Student: The target is a pyridoxamine 5'-phosphate oxidase N-terminal domain-containing protein from Bacillota, and the binder is a 70-residue minibinder.

Target sequence: MKSLDYTEMKAKIIERLKEQKNIVLATCENRKVTARTVYCTSNELKIYFMTSKAYEKYKQIIKNPLVAMCFNNVQIQGRAVILGHPSSDENKEILERCEYLDKEFMYWAKYKNTVLIEVDITEVECWNNNGREYIDVLNKKSYRIG

Starting binder: GEAEVVERIKNLIVQILGESIPYRQISAATTKEGAVALARRQVDEMKAAGDPALNSFSGEEFLRDLEKAN

A model of the two together, with the target as the first chain:
């Protein structure tokens, strides 16, 4: 296990997130795991998506905020925060700081049962030909294994 | 261009119907007509099943918005 520069590794993951719009989200409640792709934006190490209160992912998140996300060779652990409706003044400001905010992302905002979800990233693993790179966001450490 | 319009439509389908349609089917669509047909089939199935998600958005408005995308 080799230590890596946390600041450099954090910046690399943020760059990967800027370009990734569709991410698999796994949610879990009472030992039942479900997964689906969500349409996302991001700001730094926070990932945002909208959903309906009628959907399974919301019902699971309200009881267990711990989630996993993945795309390509990136695996993410995070904690979901329910921010309420995306049209509130506070949430509009949050979304304006995100990497992009297009009409497709905002489509849900016109419906009343919509909620904005923030995923606060806690751990990231990247798998590549040279080994596994790990980012511990909570402790601000990074490692390479292999 | 037309490829960009198709991608916008697919992203809307992921956001609104992604819980109901496997992502692989959405991702595989290459035309606007194909993507809209996929969404229409799913909305029709949700109506027939009385899916409560239809209380959270208008299926007919969504389909019209997809058809009008350019």
């Amino acid at each position: 296990m080799k230590s890596l520069d946390y600041t450099e590794m954090k910046a690399k993951i943020i760059e990967r997130l800027k370009e990734q719009k569709n991410i698999v989200l796994a949610t879990c409640e009472n030992r039942k795991v479900t997964a689906r792709t969500v349409y996302c934006t991001s700001n730094e190490l926070k990932i945002y998506f909208m959903t309906s209160k009628a959907y399974e992912k919301y019902k699971q998140i309200i009881k267990n905020p711990l989630v996993a996300m993945c795309f390509n060779n990136v695996q993410i652990q995070g904690r979901a925060v329910i921010l309420g409706h995306p049209s509130s003044d506070e949430n509009k400001e949050i979304l304006e700081r995100c990497e992009y905010l297009d009409k497709e992302f905002m489509y849900w905002a016109k419906y009343k049962n919509t909620v904005l979800i923030e995923v606060d990233i806690t751990e990231v693993e990247c798998w590549n030909n040279n080994g596994r790179e790990y980012i511990d966001v909570l402790n601000k450490k990074s490692y390479r294994i292999g | 261009g037309e490829a960009e319009v198709v991608e916008r439509i697919k992203n809307l389908i992921v956001q609104i119907l992604g819980e109901s349609i496997p992502y692989r089917q959405i991702s595989a669509a290459t035309t606007k007509e194909g993507a809209v047909a996929l969404a229409r089939r799913q909305v029709d199935e949700m109506k027939a099943a009385g899916d409560p998600a239809l209380n959270s958005f208008s299926g007919e408005e969504f389909l019209r918005d997809l058809e009008k995308a350019n």

What is the site like?

Tutor: The target presents aromatic side chains, including Y39, Y55, Y107, W108 and Y111, among charged ones such as R36, K57, E104 and K110. The binder's first helix lies across them, supported by the following loop and helices 2, 4 and 5. All structures and binding outcomes here are computed predictions, not observations.

Student: How is binding affected by F62L?

Tutor: It isn't, really, in the prediction, so the start remains our incumbent, the best design so far. In helix 5, leucine rests against target Y107 just as phenylalanine does, suggesting that this contact needs no ring.

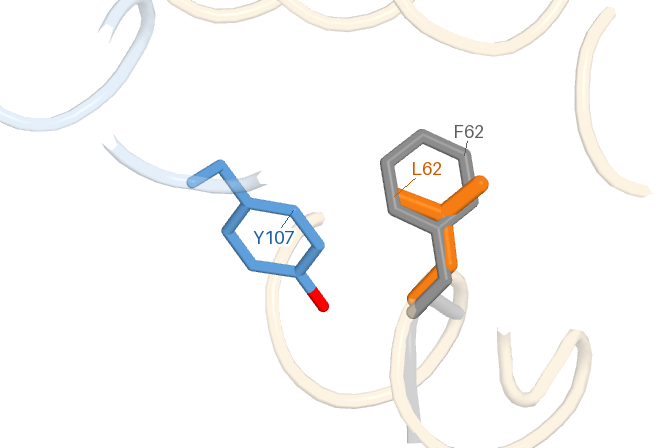
F62L beside target Y107, with the old side chain gray, the new one orange and the target blue. Each close-up shows one of several predicted models, with close polar atoms joined by dashes; the text goes by what most predictions agree on, which may be fewer bonds.

Student: Do I16M, E19D and F57Y together impair binding?

Tutor: No, they improve predicted binding, and this design becomes the incumbent. M16 in helix 1 keeps isoleucine's contacts with target Y55, Y107 and W108. The shorter D19 retains the loop's salt bridges to target R36 and K57 but loses hydrogen bonds to the target backbone. Binder Y57, in another loop, touches target Y111 while losing W108. These contacts don't explain the gain, and no single change can be credited.

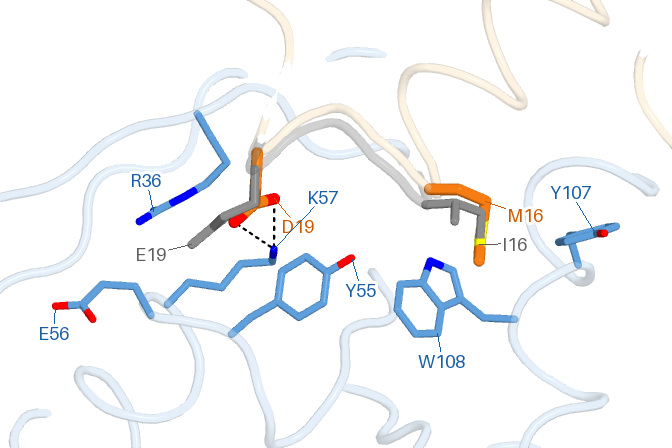
E19D and I16M with target R36, Y55, K57, Y107 and W108.

Student: Do V14T, G18Y and D65W bring about stronger binding than the incumbent's?

Tutor: No, predicted binding weakens sharply, and the binder cannot be placed reliably. In the incumbent, V14 nestles against target N22 and the T37 to Y39 strand, G18 grazes target R36 and T37, and D65 bonds to target Y107 and K110. Added polarity, crowding or a lost salt bridge could each contribute.

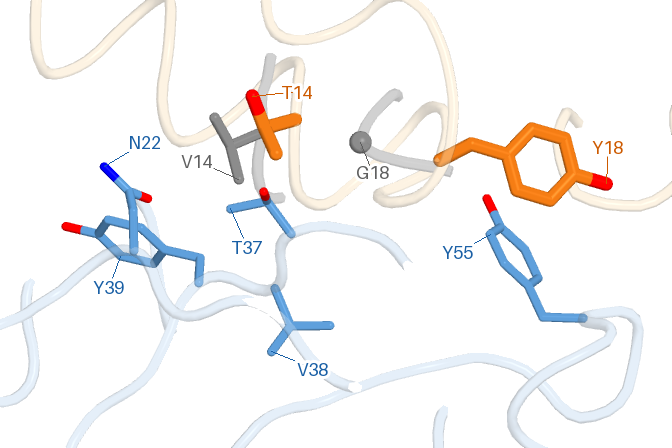
G18Y and V14T laid onto the earlier design's pose, near target N22, T37, V38, Y39 and Y55.

Student: Can you tell me whether N55E with F62L damages the interface?

Tutor: No, it is predicted to benefit binding, and both changes enter the incumbent. Binder position 55, in helix 4, only brushes target N113 before and after, while L62 keeps the contact with target Y107. The earlier neutrality of F62L points toward N55E, but that was in a different background, and the contacts offer no clear cause.

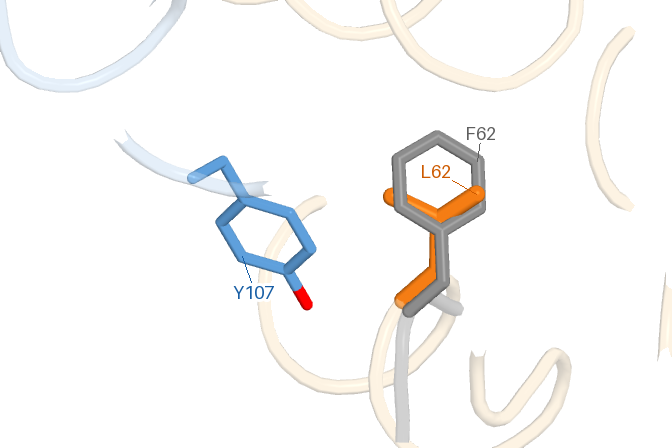
F62L next to target Y107.

Student: Say whether N11L, Y23H and S58V hurt or help.

Tutor: They hurt predicted binding badly. Binder N11 hydrogen-bonds to target Y39 and touches E104; leucine touches target K21 and Y39 but cannot make that bond. In helix 2, H23 keeps target T37 but loses tyrosine's hydrogen bond to N22. Binder position 58 stays peripheral. The lost polar contacts may matter, though the changes aren't separated.

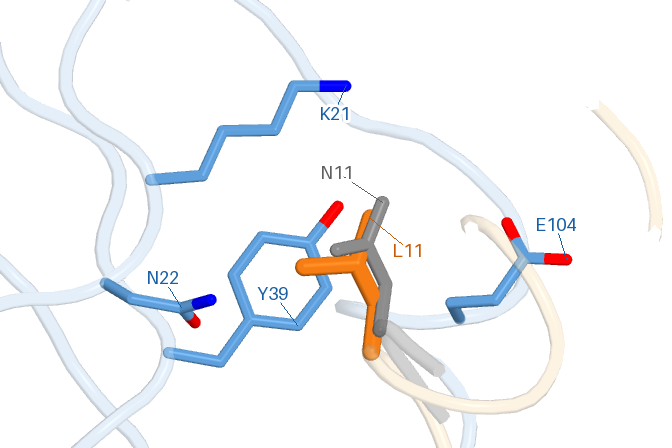
N11L among target K21, N22, Y39 and E104.

Student: How does G18Y alone compare with the incumbent in affinity?

Tutor: It falls far short in the prediction, with no dependable bound arrangement. This loop glycine lies close to target R36 and T37, so tyrosine may not fit, or the loop may need glycine's backbone freedom. G18Y could account for the earlier loss with V14T and D65W, without showing that those are harmless.

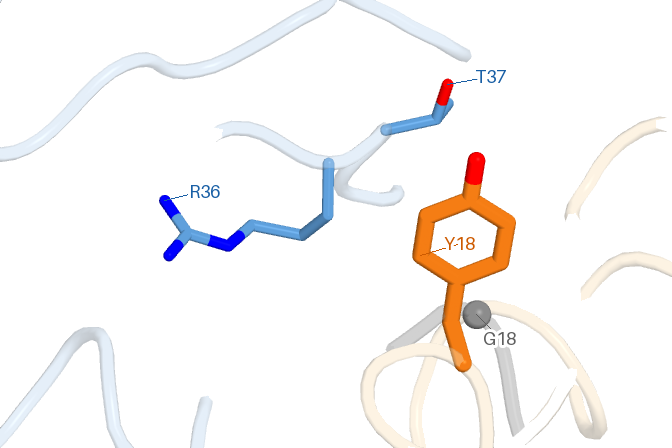
G18Y beside target R36 and T37.

Student: How is binding affected by S56T?

Tutor: Negatively, by the prediction. Binder S56, in helix 4, hydrogen-bonds to target S52. Threonine keeps that bond, adds one to target N113 and touches W108, while binder V14 loses contact with target Y39. Extra local contacts need not make a better design; perhaps the branched side chain shifts how the binder sits.

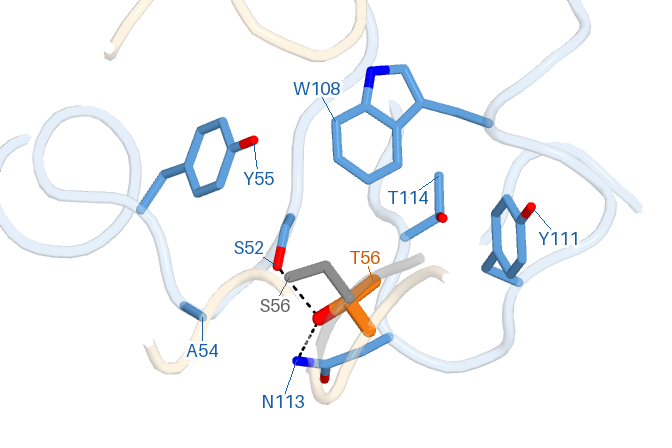
S56T with target S52, Y55, W108 and N113 among its neighbors.

Student: Does S56D impair binding?

Tutor: Yes, modelled binding is impaired. Aspartate also keeps the hydrogen bond to target S52 and adds one to N113, so the contacts don't explain the loss. Both replacements are larger than serine, which suggests that a small side chain suits this spot.

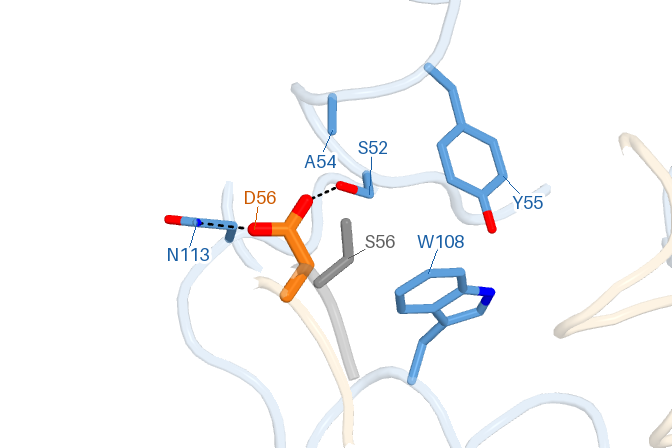
S56D near target S52, A54, Y55, W108 and N113.

Student: Do D19E and Y57F bring about stronger binding?

Tutor: No, predicted binding weakens with these starting residues restored. E19 keeps the salt bridge to target K57 but loses the one to R36. Binder Y57 touches both target W108 and Y111 in the current incumbent, whereas F57 touches only Y111. This supports keeping D19 and Y57 together, without showing which matters more.

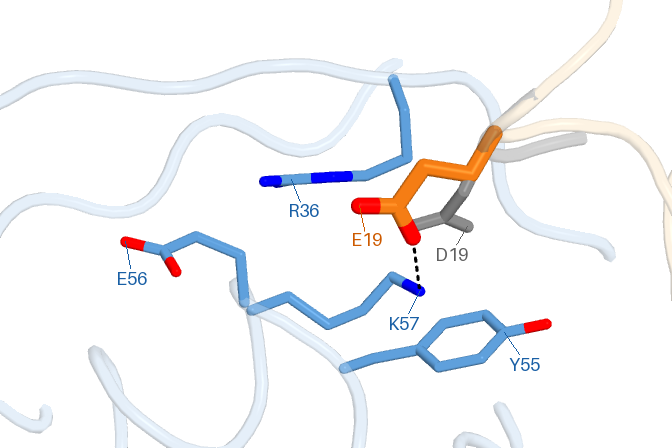
D19E with target R36, Y55, E56 and K57.

Student: Can you tell me whether R8I, E61S and L62K damage the interface?

Tutor: Yes, binding is expected to suffer greatly, and no trustworthy complex emerges. In the incumbent, R8 touches target E104, E61 bonds to target K110 and Y111, and L62 meets target Y107. Removing an acid and adding lysine near target K110 plausibly spoils the charge match, though R8I may contribute too.

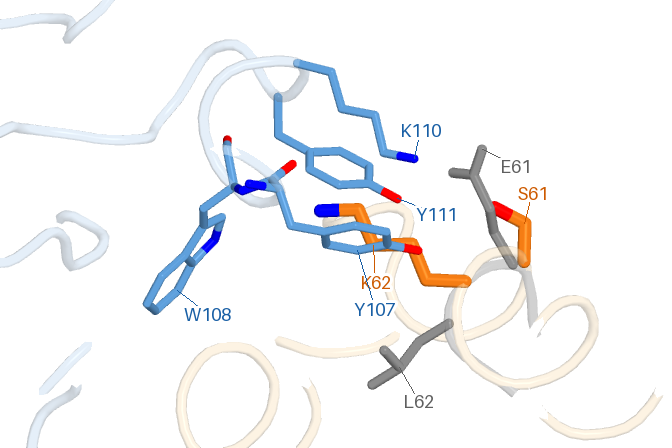
E61S and L62K laid onto the earlier design's pose, with target Y107, W108, K110 and Y111.

Student: Say whether Y57L hurts or helps.

Tutor: It hurts greatly in the prediction. Leucine keeps target Y111 but loses W108. Elsewhere, binder Q15 loses its hydrogen bond to the backbone of target E104, and binder D19 its salt bridge to target R36. A broad ring probably seats the binder better on this aromatic patch.

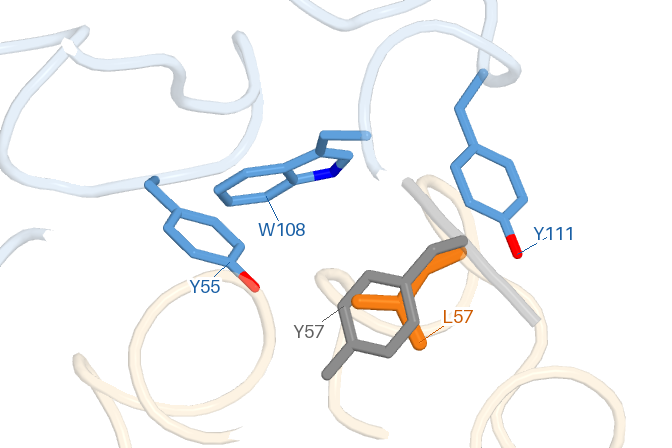
Y57L among target Y55, W108 and Y111.

Student: How does the design with N11D, V14M and E61Q compare in affinity?

Tutor: Its predicted affinity falls far short of the incumbent's, and its placement is uncertain. Binder N11 and V14 both meet target Y39 beforehand. Aspartate might repel nearby target E104, methionine might crowd the strand, and glutamine lacks the charge to pair with target K110. Any of these could be responsible.

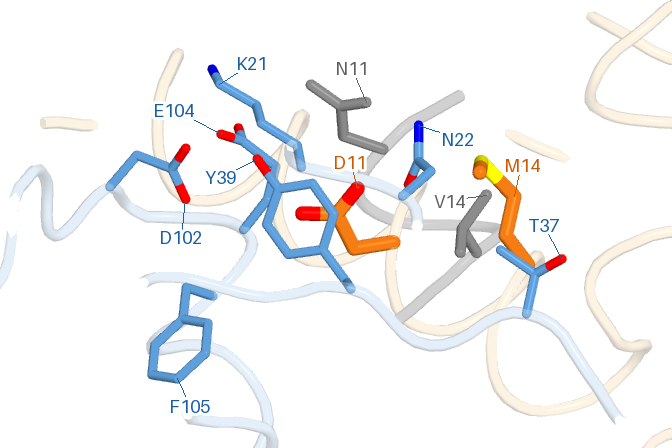
N11D and V14M laid onto the earlier design's pose, near target N22, T37, Y39 and E104.

Student: How is binding affected by D19Y, Y57L and S58L?

Tutor: Very negatively, as modelled, with no reliable structure to inspect. Y57L is already costly alone, and D19Y removes the acid that pairs with target R36 and K57. Binder S58 only skims target Y111. How much the other changes add to the effect of Y57L is unknown.

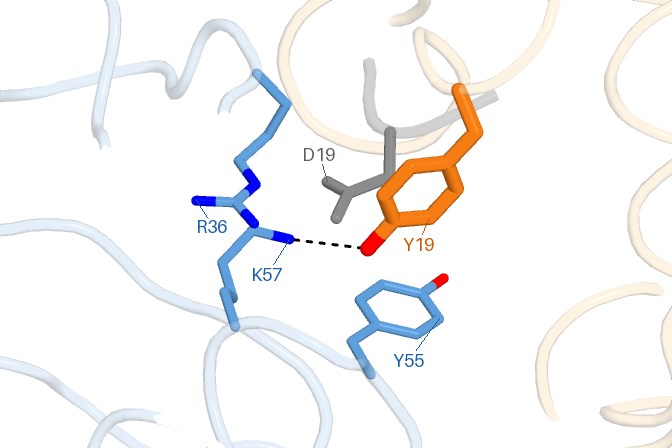
D19Y beside target R36, Y55 and K57.

Student: Does S20Y impair binding?

Tutor: No, it improves predicted binding and joins the incumbent. This loop serine has no steady contact with the target, and tyrosine only brushes target Y55, while binder S56 loses its hydrogen bond to target S52. The ring might steady the loop or shelter the interface's edge, but the contacts leave the gain unexplained.

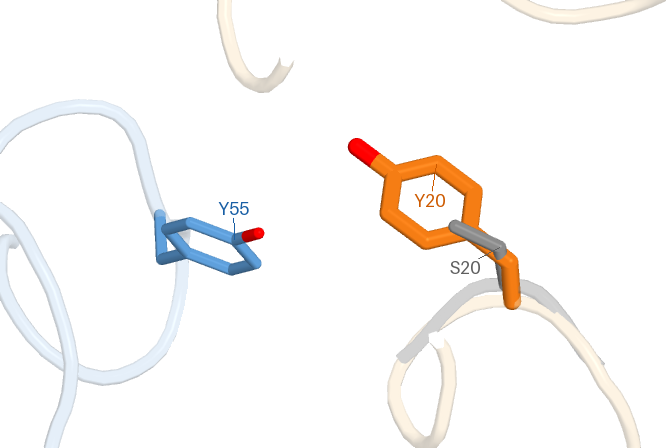
S20Y near target Y55.

Student: Do L12I, M16Y and D19S bring about stronger binding?

Tutor: No, computed binding weakens greatly. I12 retains contact with target E104 and Y107, and Y16 adds target Y111 and backbone hydrogen bonds. However, S19 trades the salt bridges to target R36 and K57 for a hydrogen bond to K57, and binder N11, Q15 and Y23 lose hydrogen bonds. The missing charge or a helix displaced by added bulk could outweigh the gains.

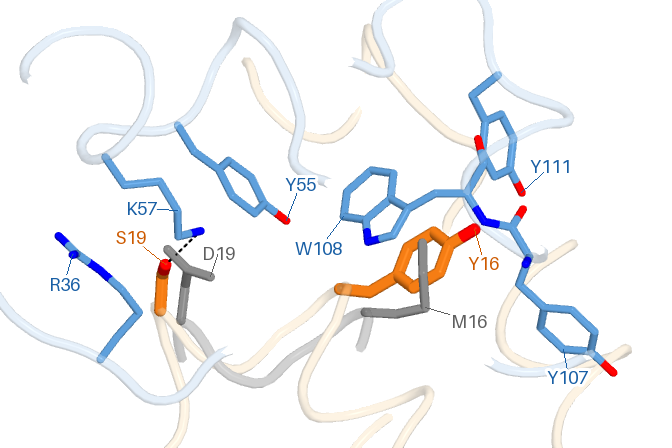
M16Y and D19S with target R36, Y55, K57, Y107, W108 and Y111.

Student: Can you tell me whether A29L, S58D and L62F damage the interface?

Tutor: No, binding is predicted to hold about level, so the incumbent stays. Binder position 29 remains off the interface, D58 leans on target Y111 more than serine does, and F62 keeps the contact with target Y107. Leucine and phenylalanine again appear interchangeable there.

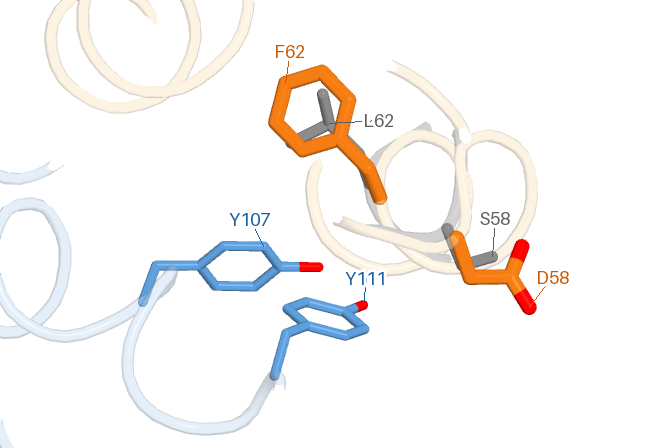
L62F and S58D beside target Y107 and Y111.

Student: Say whether L12R, D19E and D65Y hurt or help.

Tutor: They hurt predicted binding severely. R12 gains a salt bridge to target E104 but leaves Y107. Binder Y65 hydrogen-bonds to target E104, giving up aspartate's bonds to Y107 and K110. Since E19 still pairs with target R36 and K57, the losses around Y107 are a plausible cause, though not an isolated one.

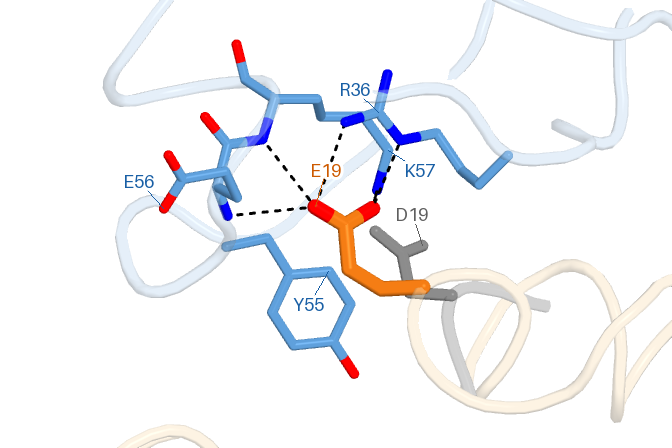
D19E near target R36, Y55, E56 and K57.

Student: How does D19I with E61Q compare with the incumbent in affinity?

Tutor: It falls far short in the prediction, and no convincing binding mode appears. The changes remove the acids facing target R36 and K57 in one patch and K110 in another. That suggests charge pairing matters, without dividing the loss between them.

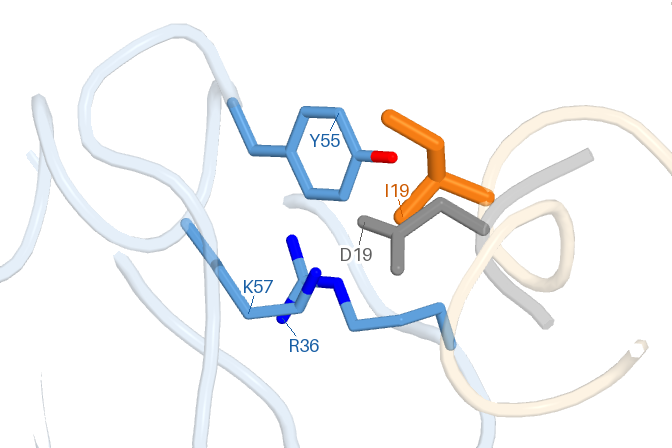
D19I with target R36, Y55 and K57.

Student: Which design is best overall?

Tutor: The one carrying I16M, E19D, S20Y, N55E, F57Y and F62L. Its predicted binding is far better than the start's, and its interface is modelled with confidence.

Final binder: GEAEVVERIKNLIVQMLGDYIPYRQISAATTKEGAVALARRQVDEMKAAGDPALESYSGEELLRDLEKAN

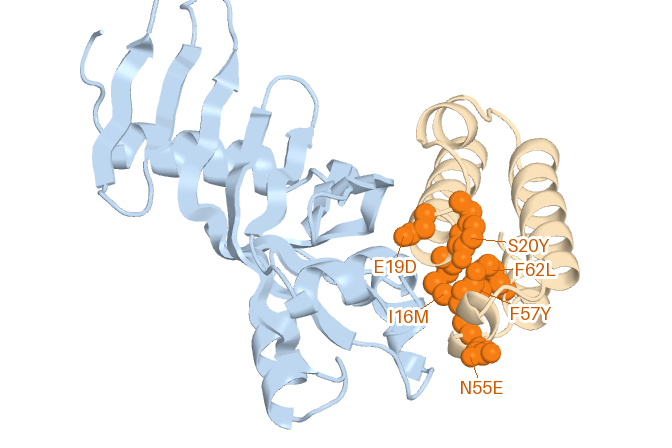
The final complex, with the target pale blue, the binder pale orange and side chains that differ from the start as orange spheres.

Student: What does this target want from a binder?

Tutor: The predictions favor nonpolar contact with its aromatic residues, flanked by acids. Binder L12, M16 and Y57 cover target Y107, W108 and Y111, with leucine or phenylalanine at 62, while V14 meets target Y39. Binder D19 pairs with target R36 and K57, and binder E61 and D65 with target K110. Binder N11, Q15 and Y23 supply hydrogen bonds to target Y39, the E104 and F105 backbone, and N22, respectively. Much of this rests on contacts and combined changes.

Single changes give firmer guidance: on the binder, the predictions favor glycine over tyrosine at 18, tyrosine over serine at 20, serine over threonine or aspartate at 56, and tyrosine over leucine at 57. They disfavor designs that strip away the interface acids, and they do not reliably reward extra contacts.